# Interface changes in a minibinder against an FMN reductase-like protein

The target was an NADPH-dependent FMN reductase-like domain-containing protein from Bacteroidota.

Target sequence: MNIVVISGSARPQRRSHQVALEVQRRLSNRQHSCSLLDVKALNLPLLENTLAETANPSAVLKETSASIAACDALVVVSPEHNGSYSGALKNTMDYFYQEYSRKVFGLVAVSSGMLGGVNAARNMQHYALRLHGIVYPEFLLTPKVQTLFTDGQLTDEGYGQRLDKFLDGFLWLAEAIKGAKEQKEK

Starting binder sequence: SDLDELKKLLKKFEARGDVELEIAKLPPGISWSPPAAKRNGKKAEVFHFPAYENGKGVQVSVRVYVDISKEEAKELVKLLRRAAESAVKELN

Modelled complex:
């Protein structure tokens, strides 16, 4: 399948980006094609006009839209900021709308705290459903992210097992939905 | 150079089996990783790092068709990151 991973932090020392890179790597190792959308590197300005409202969209907007529209499923990775997902994620994702429709969403929340970003995960679920997404119901929560990686490598075995279990369920749902879509195409 | 250090590590892996190195320019904020290939019945392990600076991006990717230790994987990820960050600076 074609999977999009969204790295939702624009902060300089963003540990959630390490989680996003690990998700991308594991999806590739599971025989999937995986694009990473990096909200920091995309550097989209504060939203004034969506893609649909823009007469001559930039190449960045067109390529981002094409990546989302062509994917079978998305994994959204966000730190928890003030009890929700990041402002940078919200700003970037709000440029698009119809590209998300009937896509399968996997939700990954990241925190330095003990609860692993549970409030961000809940808010991302609401957002994905509003975008007409099909949400895999198990969140991946990431407590104490500062303890999980060494030099960009995931070293916590327990989190790695939880990540694999999350991906198993997410991919099962994504494959089922892809199969259903292919049966309706004529 | 940082790329030379990465290549020295990959030479050690090449003595045990196939290794592929790819360096690619990236569009702003978008990187991709292809599915891991099989070679001689062995599934590759994919390692990659996309680096961005001033709207330009470079990704360094390695496919390893040989088993490597956790310590070797840690060194590979470290050198991949350095090589990608150095390469994108040379574009700017």
């Amino acid at each position: 399948m074609n999977i999009v991973v969204i790295s939702g932090s624009a902060r300089p020392q963003r540990r959630s980006h390490q989680v996003a890179l690990e998700v991308q790597r594991r999806l590739s190792n599971r025989q999937h094609s995986c694009s990473l959308l990096d909200v920091k590197a995309l550097n989209l300005p504060l939203l004034e006009n969506t893609l649909a409202e823009t007469a001559n969209p930039s190449a960045v907007l067109k390529e981002t839209s094409a990546s989302i529209a062509a994917c079978d499923a998305l994994v959204v990775v966000s730190p928890e900021h003030n009890g929700s997902y990041s402002g940078a994620l919200k700003n970037t994702m709000d440029y698009f709308y119809q590209e998300y429709s009937r896509k399968v969403f996997g939700l990954v929340a990241v925190s330095s705290g003990m609860l692993g970003g549970v409030n961000a995960a809940r808010n991302m679920q609401h957002y994905a459903l509003r975008l007409h997404g099909i949400v895999y119901p198990e969140f991946l929560l990431t407590p104490k992210v500062q303890t999980l990686f060494t030099d960009g490598q995931l070293t916590d075995e327990g989190y790695g097992q939880r990540l694999d279990k999350f991906l198993d369920g997410f991919l099962w749902l994504a494959e089922a939905i892809k199969g259903a879509k292919e049966q309706k195409e004529k | 150079s940082d790329l030379d250090e990465l290549k020295k590590l990959l030479k050690k892996f090449e003595a045990r089996g196939d290794v592929e190195l790819e360096i690619a320019k990236l569009p702003p904020g978008i990187s991709w990783s292809p599915p891991a290939a099989k070679r001689n019945g062995k599934k590759a392990e994919v390692f990659h790092f996309p680096a961005y600076e001033n709207g330009k991006g470079v990704q360094v990717s390695v496919r390893v068709y040989v088993d490597i230790s956790k310590e070797e994987a840690k060194e590979l990820v470290k050198l991949l990151r350095r090589a990608a960050e150095s390469a994108v600076k040379e574009l700017n």

All structures and outcomes below were predicted computationally, and none was tested by experiment.

## 1. G29D and K43T

In the starting binder, the first template, loop residue G29 formed a backbone hydrogen bond with target D38, and loop residue K43 rested against target Q31. Predicted affinity with G29D and K43T was severely compromised. No reliable binding mode emerged. Aspartate may have restricted the glycine backbone or repelled target D38, but its effect could not be separated from that of K43T.

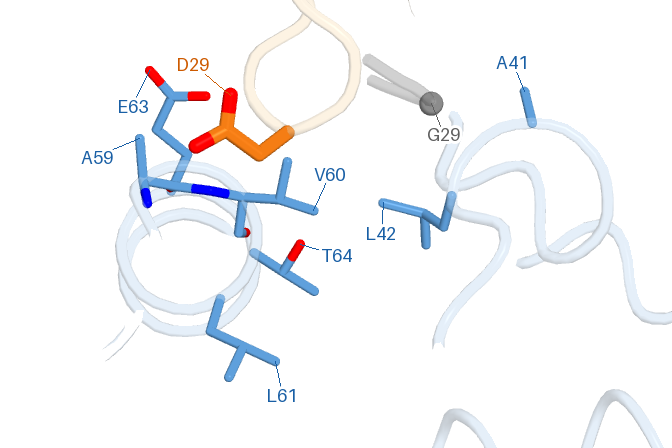
G29D overlaid on the template's pose near target A41, L42 and V60, with the old side chain gray, the new one orange and target residues blue. In every panel, a dashed line is a polar contact in that particular model; only those that persist from model to model count as bonds in the text.

## 2. I30F and P34L

Binder I30, in strand 2, contacted target L37 and E63, while the backbone of loop residue P34 hydrogen-bonded to target S28. The binder with I30F and P34L was expected to bind far less avidly than the template. It could not be placed with confidence. The aromatic ring may have been too bulky, or losing proline may have loosened the loop.

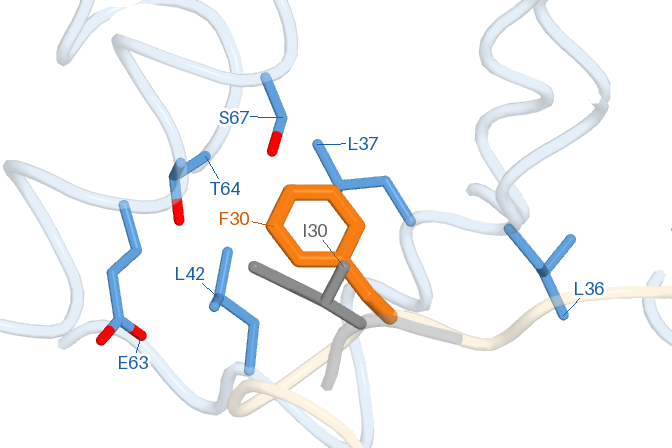
I30F beside target L37, L42, E63 and T64.

## 3. A36S, K43S and Y52R

Binder loop residue A36 made backbone hydrogen bonds to target S28 and Q31. Binder K43 also touched that glutamine, and Y52, in strand 3, lay against target A41. With A36S, K43S and Y52R in place, modelled engagement was far worse than the template's. The complex was too uncertain to assign contacts, and any of the three changes could have disturbed packing.

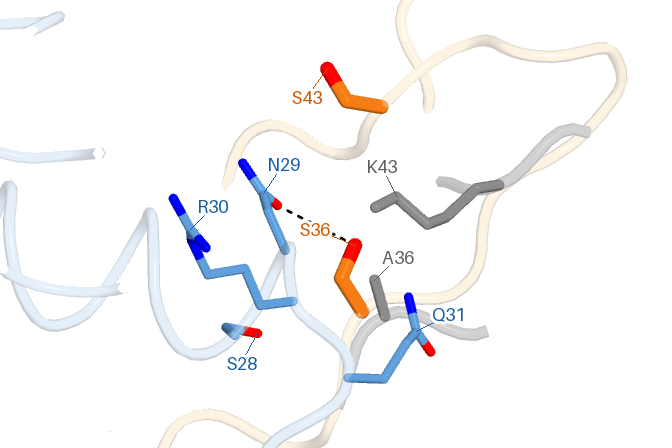
A36S and K43S near target S28, N29 and Q31.

## 4. L26V, A44S and R82K

Binder L26, in a loop, and R82, in helix 2, had no persistent target contact, and loop residue A44 only grazed target N29. Predicted affinity with L26V, A44S and R82K was greatly improved, and this candidate became the template.

None of the new residues held a stable contact. Elsewhere, binder I30 gained packing with target L42, and binder A36 with target N29. Binder P35 lost its contact with target S33, and hydrogen bonds from binder A36 to target Q31 and binder H48 to target Q24 disappeared. The binder may have settled differently, but these contacts did not clearly explain so large a gain.

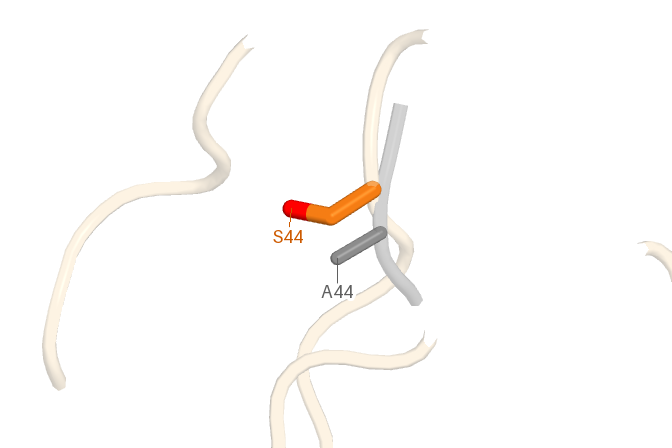
A44S, with no target residue close enough to be drawn.

## 5. Y52E

In the new template, binder Y52 packed against target D38 and A41. The binder with Y52E was predicted to bind much less avidly than the template. No dependable pose was found. Glutamate probably both removed the ring's packing surface and brought a negative charge close to target D38.

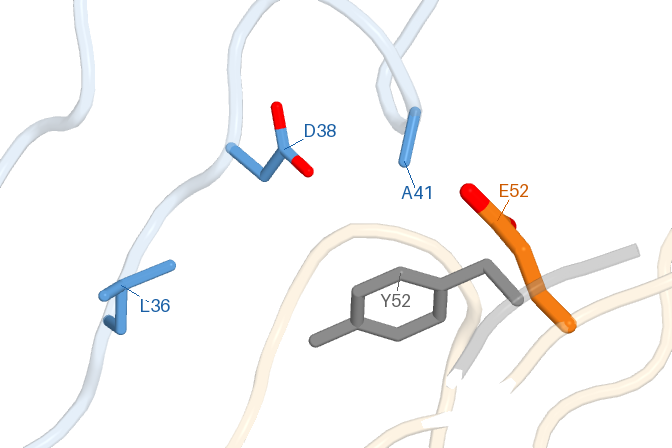
Y52E near target L36, D38 and A41.

## 6. P50A and K74M

Binder P50, in strand 3, touched target L21, and K74, in helix 2, touched target Q153. With P50A and K74M in place, computed engagement was far worse than the template's. The binder's position became uncertain. Proline may have shaped the strand, or lysine may have suited its polar surroundings better than methionine.

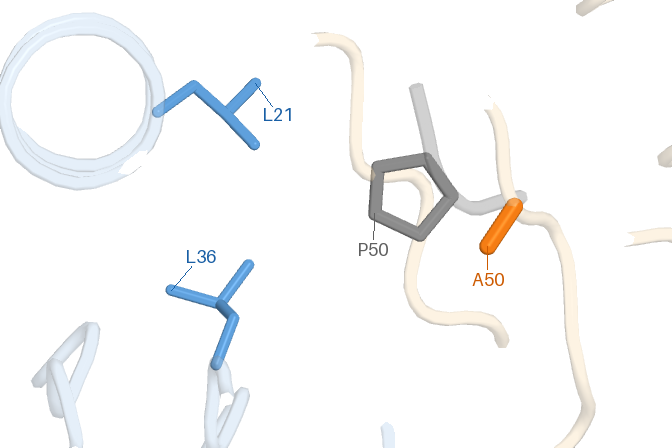
P50A overlaid on the template's pose near target L21 and L36.

## 7. G29N, K43R and R81H

Binder G29 paired with the backbone of target D38, while binder K43 hydrogen-bonded to the backbone of target N29 and contacted target Q31. In helix 2, binder R81 brushed target D151 and G152. Predicted affinity with G29N, K43R and R81H was severely compromised, and no credible complex formed. As in candidate 1, binder G29 and K43 were replaced together, suggesting that at least one was important without showing which.

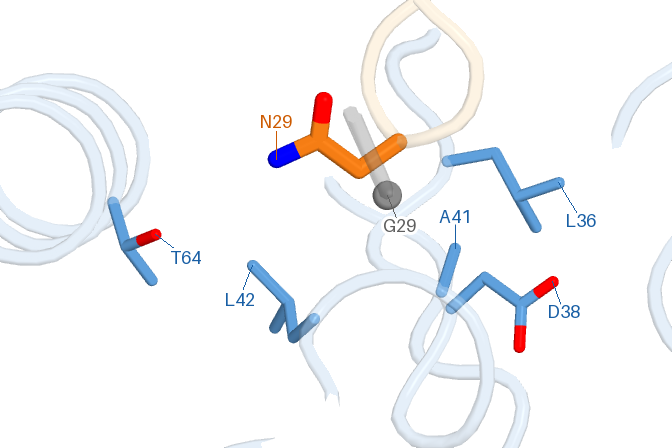
G29N near target D38, A41 and L42.

## 8. F49M and Y65F

Binder F49, in strand 3, packed against target L21, whereas loop residue Y65 made no lasting contact. The binder with F49M and Y65F was expected to bind more avidly than the template, and replaced it. Neither new residue touched the target consistently. The aromatic contact with target L21 therefore seemed dispensable, although the contacts did not explain the gain.

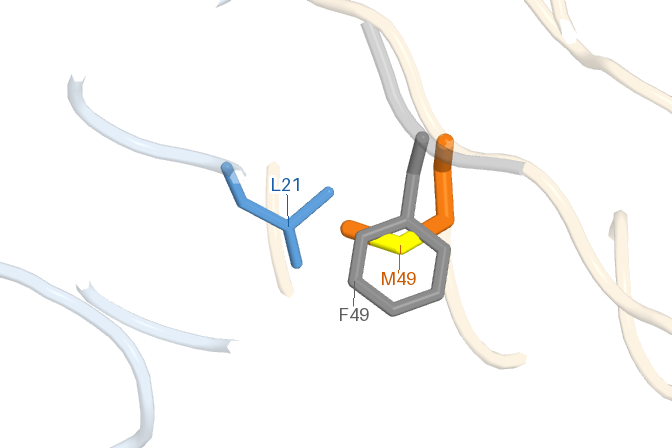
F49M near target L21.

## 9. H48Y

Binder H48, in strand 3, made only marginal contact with target Q24 at this stage. With H48Y in place, predicted engagement was far worse than the template's. No trustworthy pose remained. The larger tyrosine may not have fitted against the target helix, so a light contact did not necessarily mean spare room.

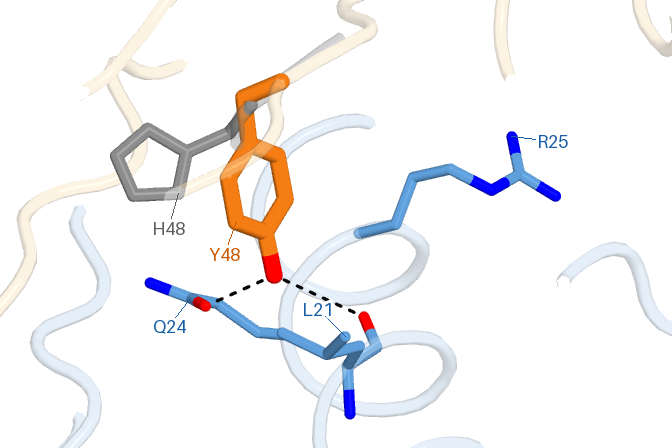
H48Y beside target L21, Q24 and R25.

## 10. G29M, S31Y and P34H

Binder G29, S31 and P34, in and around strand 2, made backbone hydrogen bonds to target D38, L36 and S28, respectively. Computed affinity with G29M, S31Y and P34H was severely compromised. The binding mode was unresolved. Although these bonds did not involve the binder's side chains, three larger residues could have crowded or distorted the strand pairing.

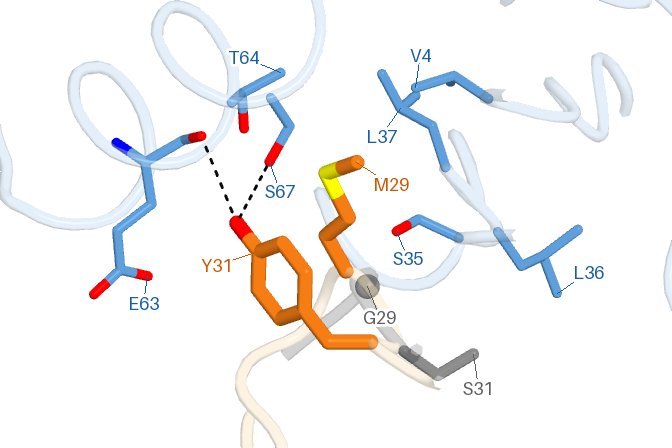
G29M and S31Y near target S35, L36, L37 and E63.

## 11. P35Y and V46W

Binder loop residue P35 nestled against target Q31, H32 and S33. In strand 3, binder V46 contacted target S28 and made a backbone hydrogen bond to target N29. The binder with P35Y and V46W was predicted to bind far less avidly than the template. Its placement was unreliable, plausibly because one or both aromatic residues overfilled sites suited to compact side chains.

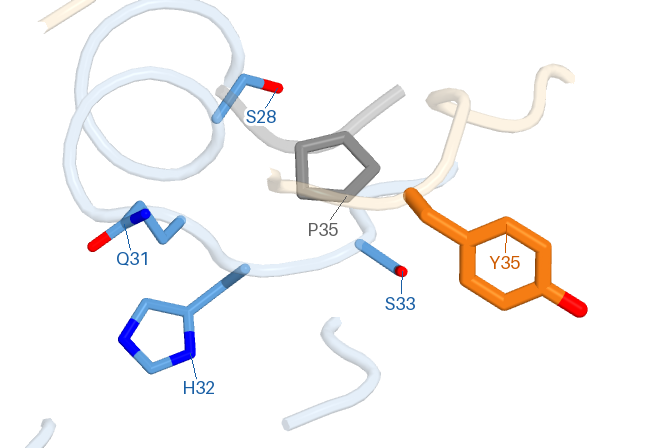
P35Y overlaid on the template's pose near target Q31, H32 and S33.

## 12. W32H and V77S

Binder W32, in strand 2, lay against target S35, and V77, in helix 2, scarcely reached target Q153. With W32H and V77S in place, modelled engagement was better than the template's, and both changes were carried forward.

Binder H32 now hydrogen-bonded to target S35, while binder S77 remained marginal. Binder H48 gained packing with target Q24, and binder P34 lost its backbone bond to target S28. A smaller polar ring may have suited the serine hydroxyl, although V77S could also have contributed.

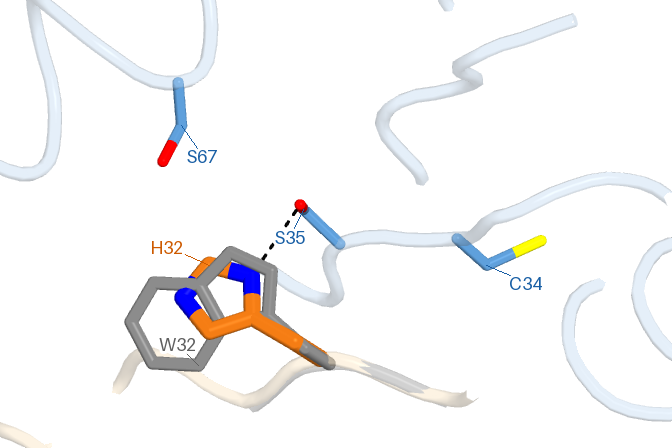
W32H near target C34, S35 and S67.

## 13. K56G and K82R

Neither binder K56, in strand 4, nor K82, in helix 2, had a regular partner on the target. Predicted affinity with K56G and K82R was essentially unaltered, and the template was kept. The new residues also lacked stable contacts, though binder S77 gained a hydrogen bond to target Q153. Restoring arginine without evident cost hinted that R82K had not driven the gain in candidate 4.

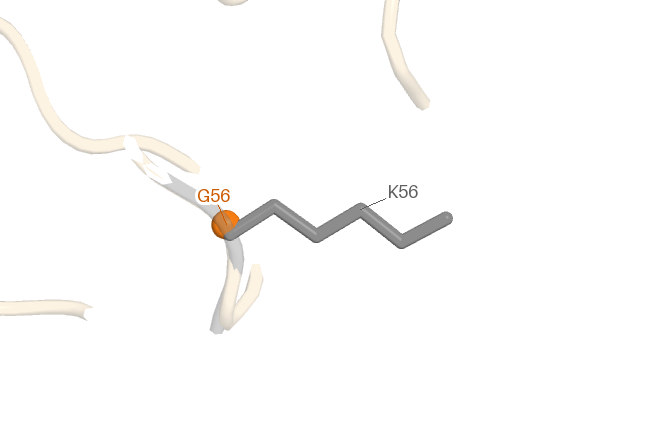
K56G, with no target residue near enough to be shown.

## 14. S61N

Binder S61, in strand 4, made no sustained target contact. The binder with S61N was expected to bind more avidly than the template, and took its place. Asparagine made no sustained contact either, leaving the gain unexplained at the interface. An effect on the binder's own fold was possible.

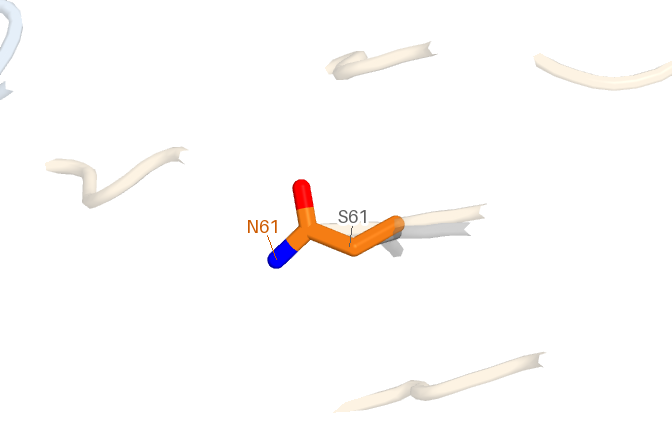
S61N, with no target residue within drawing range.

## 15. H32Y

Binder H32 hydrogen-bonded to target S35. With H32Y in place, the target was predicted to be engaged about as well as by the template, which was retained. Tyrosine instead hydrogen-bonded to and packed against target E63, while binder P27 lost its contact with that glutamate. The gains and losses apparently balanced.

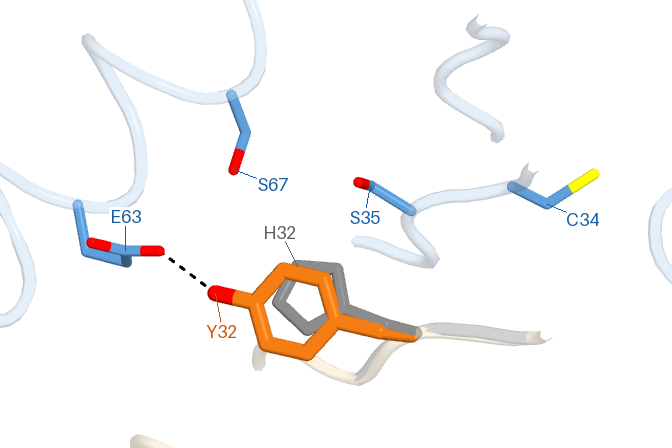
H32Y near target S35, E63 and S67.

## Final design and target preferences

Candidate 14 was the best design, carrying L26V, W32H, A44S, F49M, S61N, Y65F, V77S and R82K. Its interface was modelled with confidence, and its predicted binding was far better than that of the starting binder.

Final binder sequence: SDLDELKKLLKKFEARGDVELEIAKVPPGISHSPPAAKRNGKKSEVFHMPAYENGKGVQVNVRVFVDISKEEAKELSKLLRKAAESAVKELN

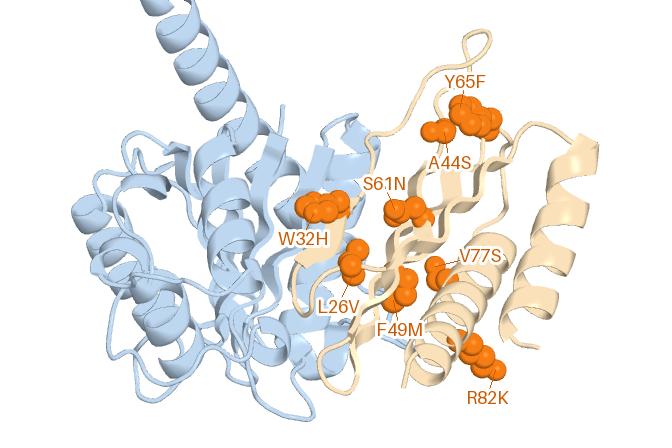
The final complex, with the target pale blue, the binder pale orange and side chains that differ from the start as orange spheres.

The predictions favored a binder that paired with the target's strand, with binder G29, S31 and S33 bonded backbone to backbone with target D38, L36 and C34. Between these small residues, aliphatic I30 packed against target L37, L42, E63 and T64, and position 32 accepted a hydrogen-bonding ring, either histidine or tyrosine.

Compact binder residues P35, A36 and V46, together with K43 and H48, covered the target helix bearing Q24, S28 and N29 and the loop after it. Binder Y52 supplied a ring against target A41. Acidic E45 and basic K74 of the binder formed salt bridges with target R25 and D151, respectively.

The clearest changes to avoid were tyrosine at binder position 48 and glutamate at 52, each tested alone. Added bulk at 29–31, 35 or 46, and replacement of P34, A36, K43, P50 or K74, were tried only in combinations, all disfavored. The predictions favored preserving this closely fitted interface while varying its surroundings, where most of the retained changes lay.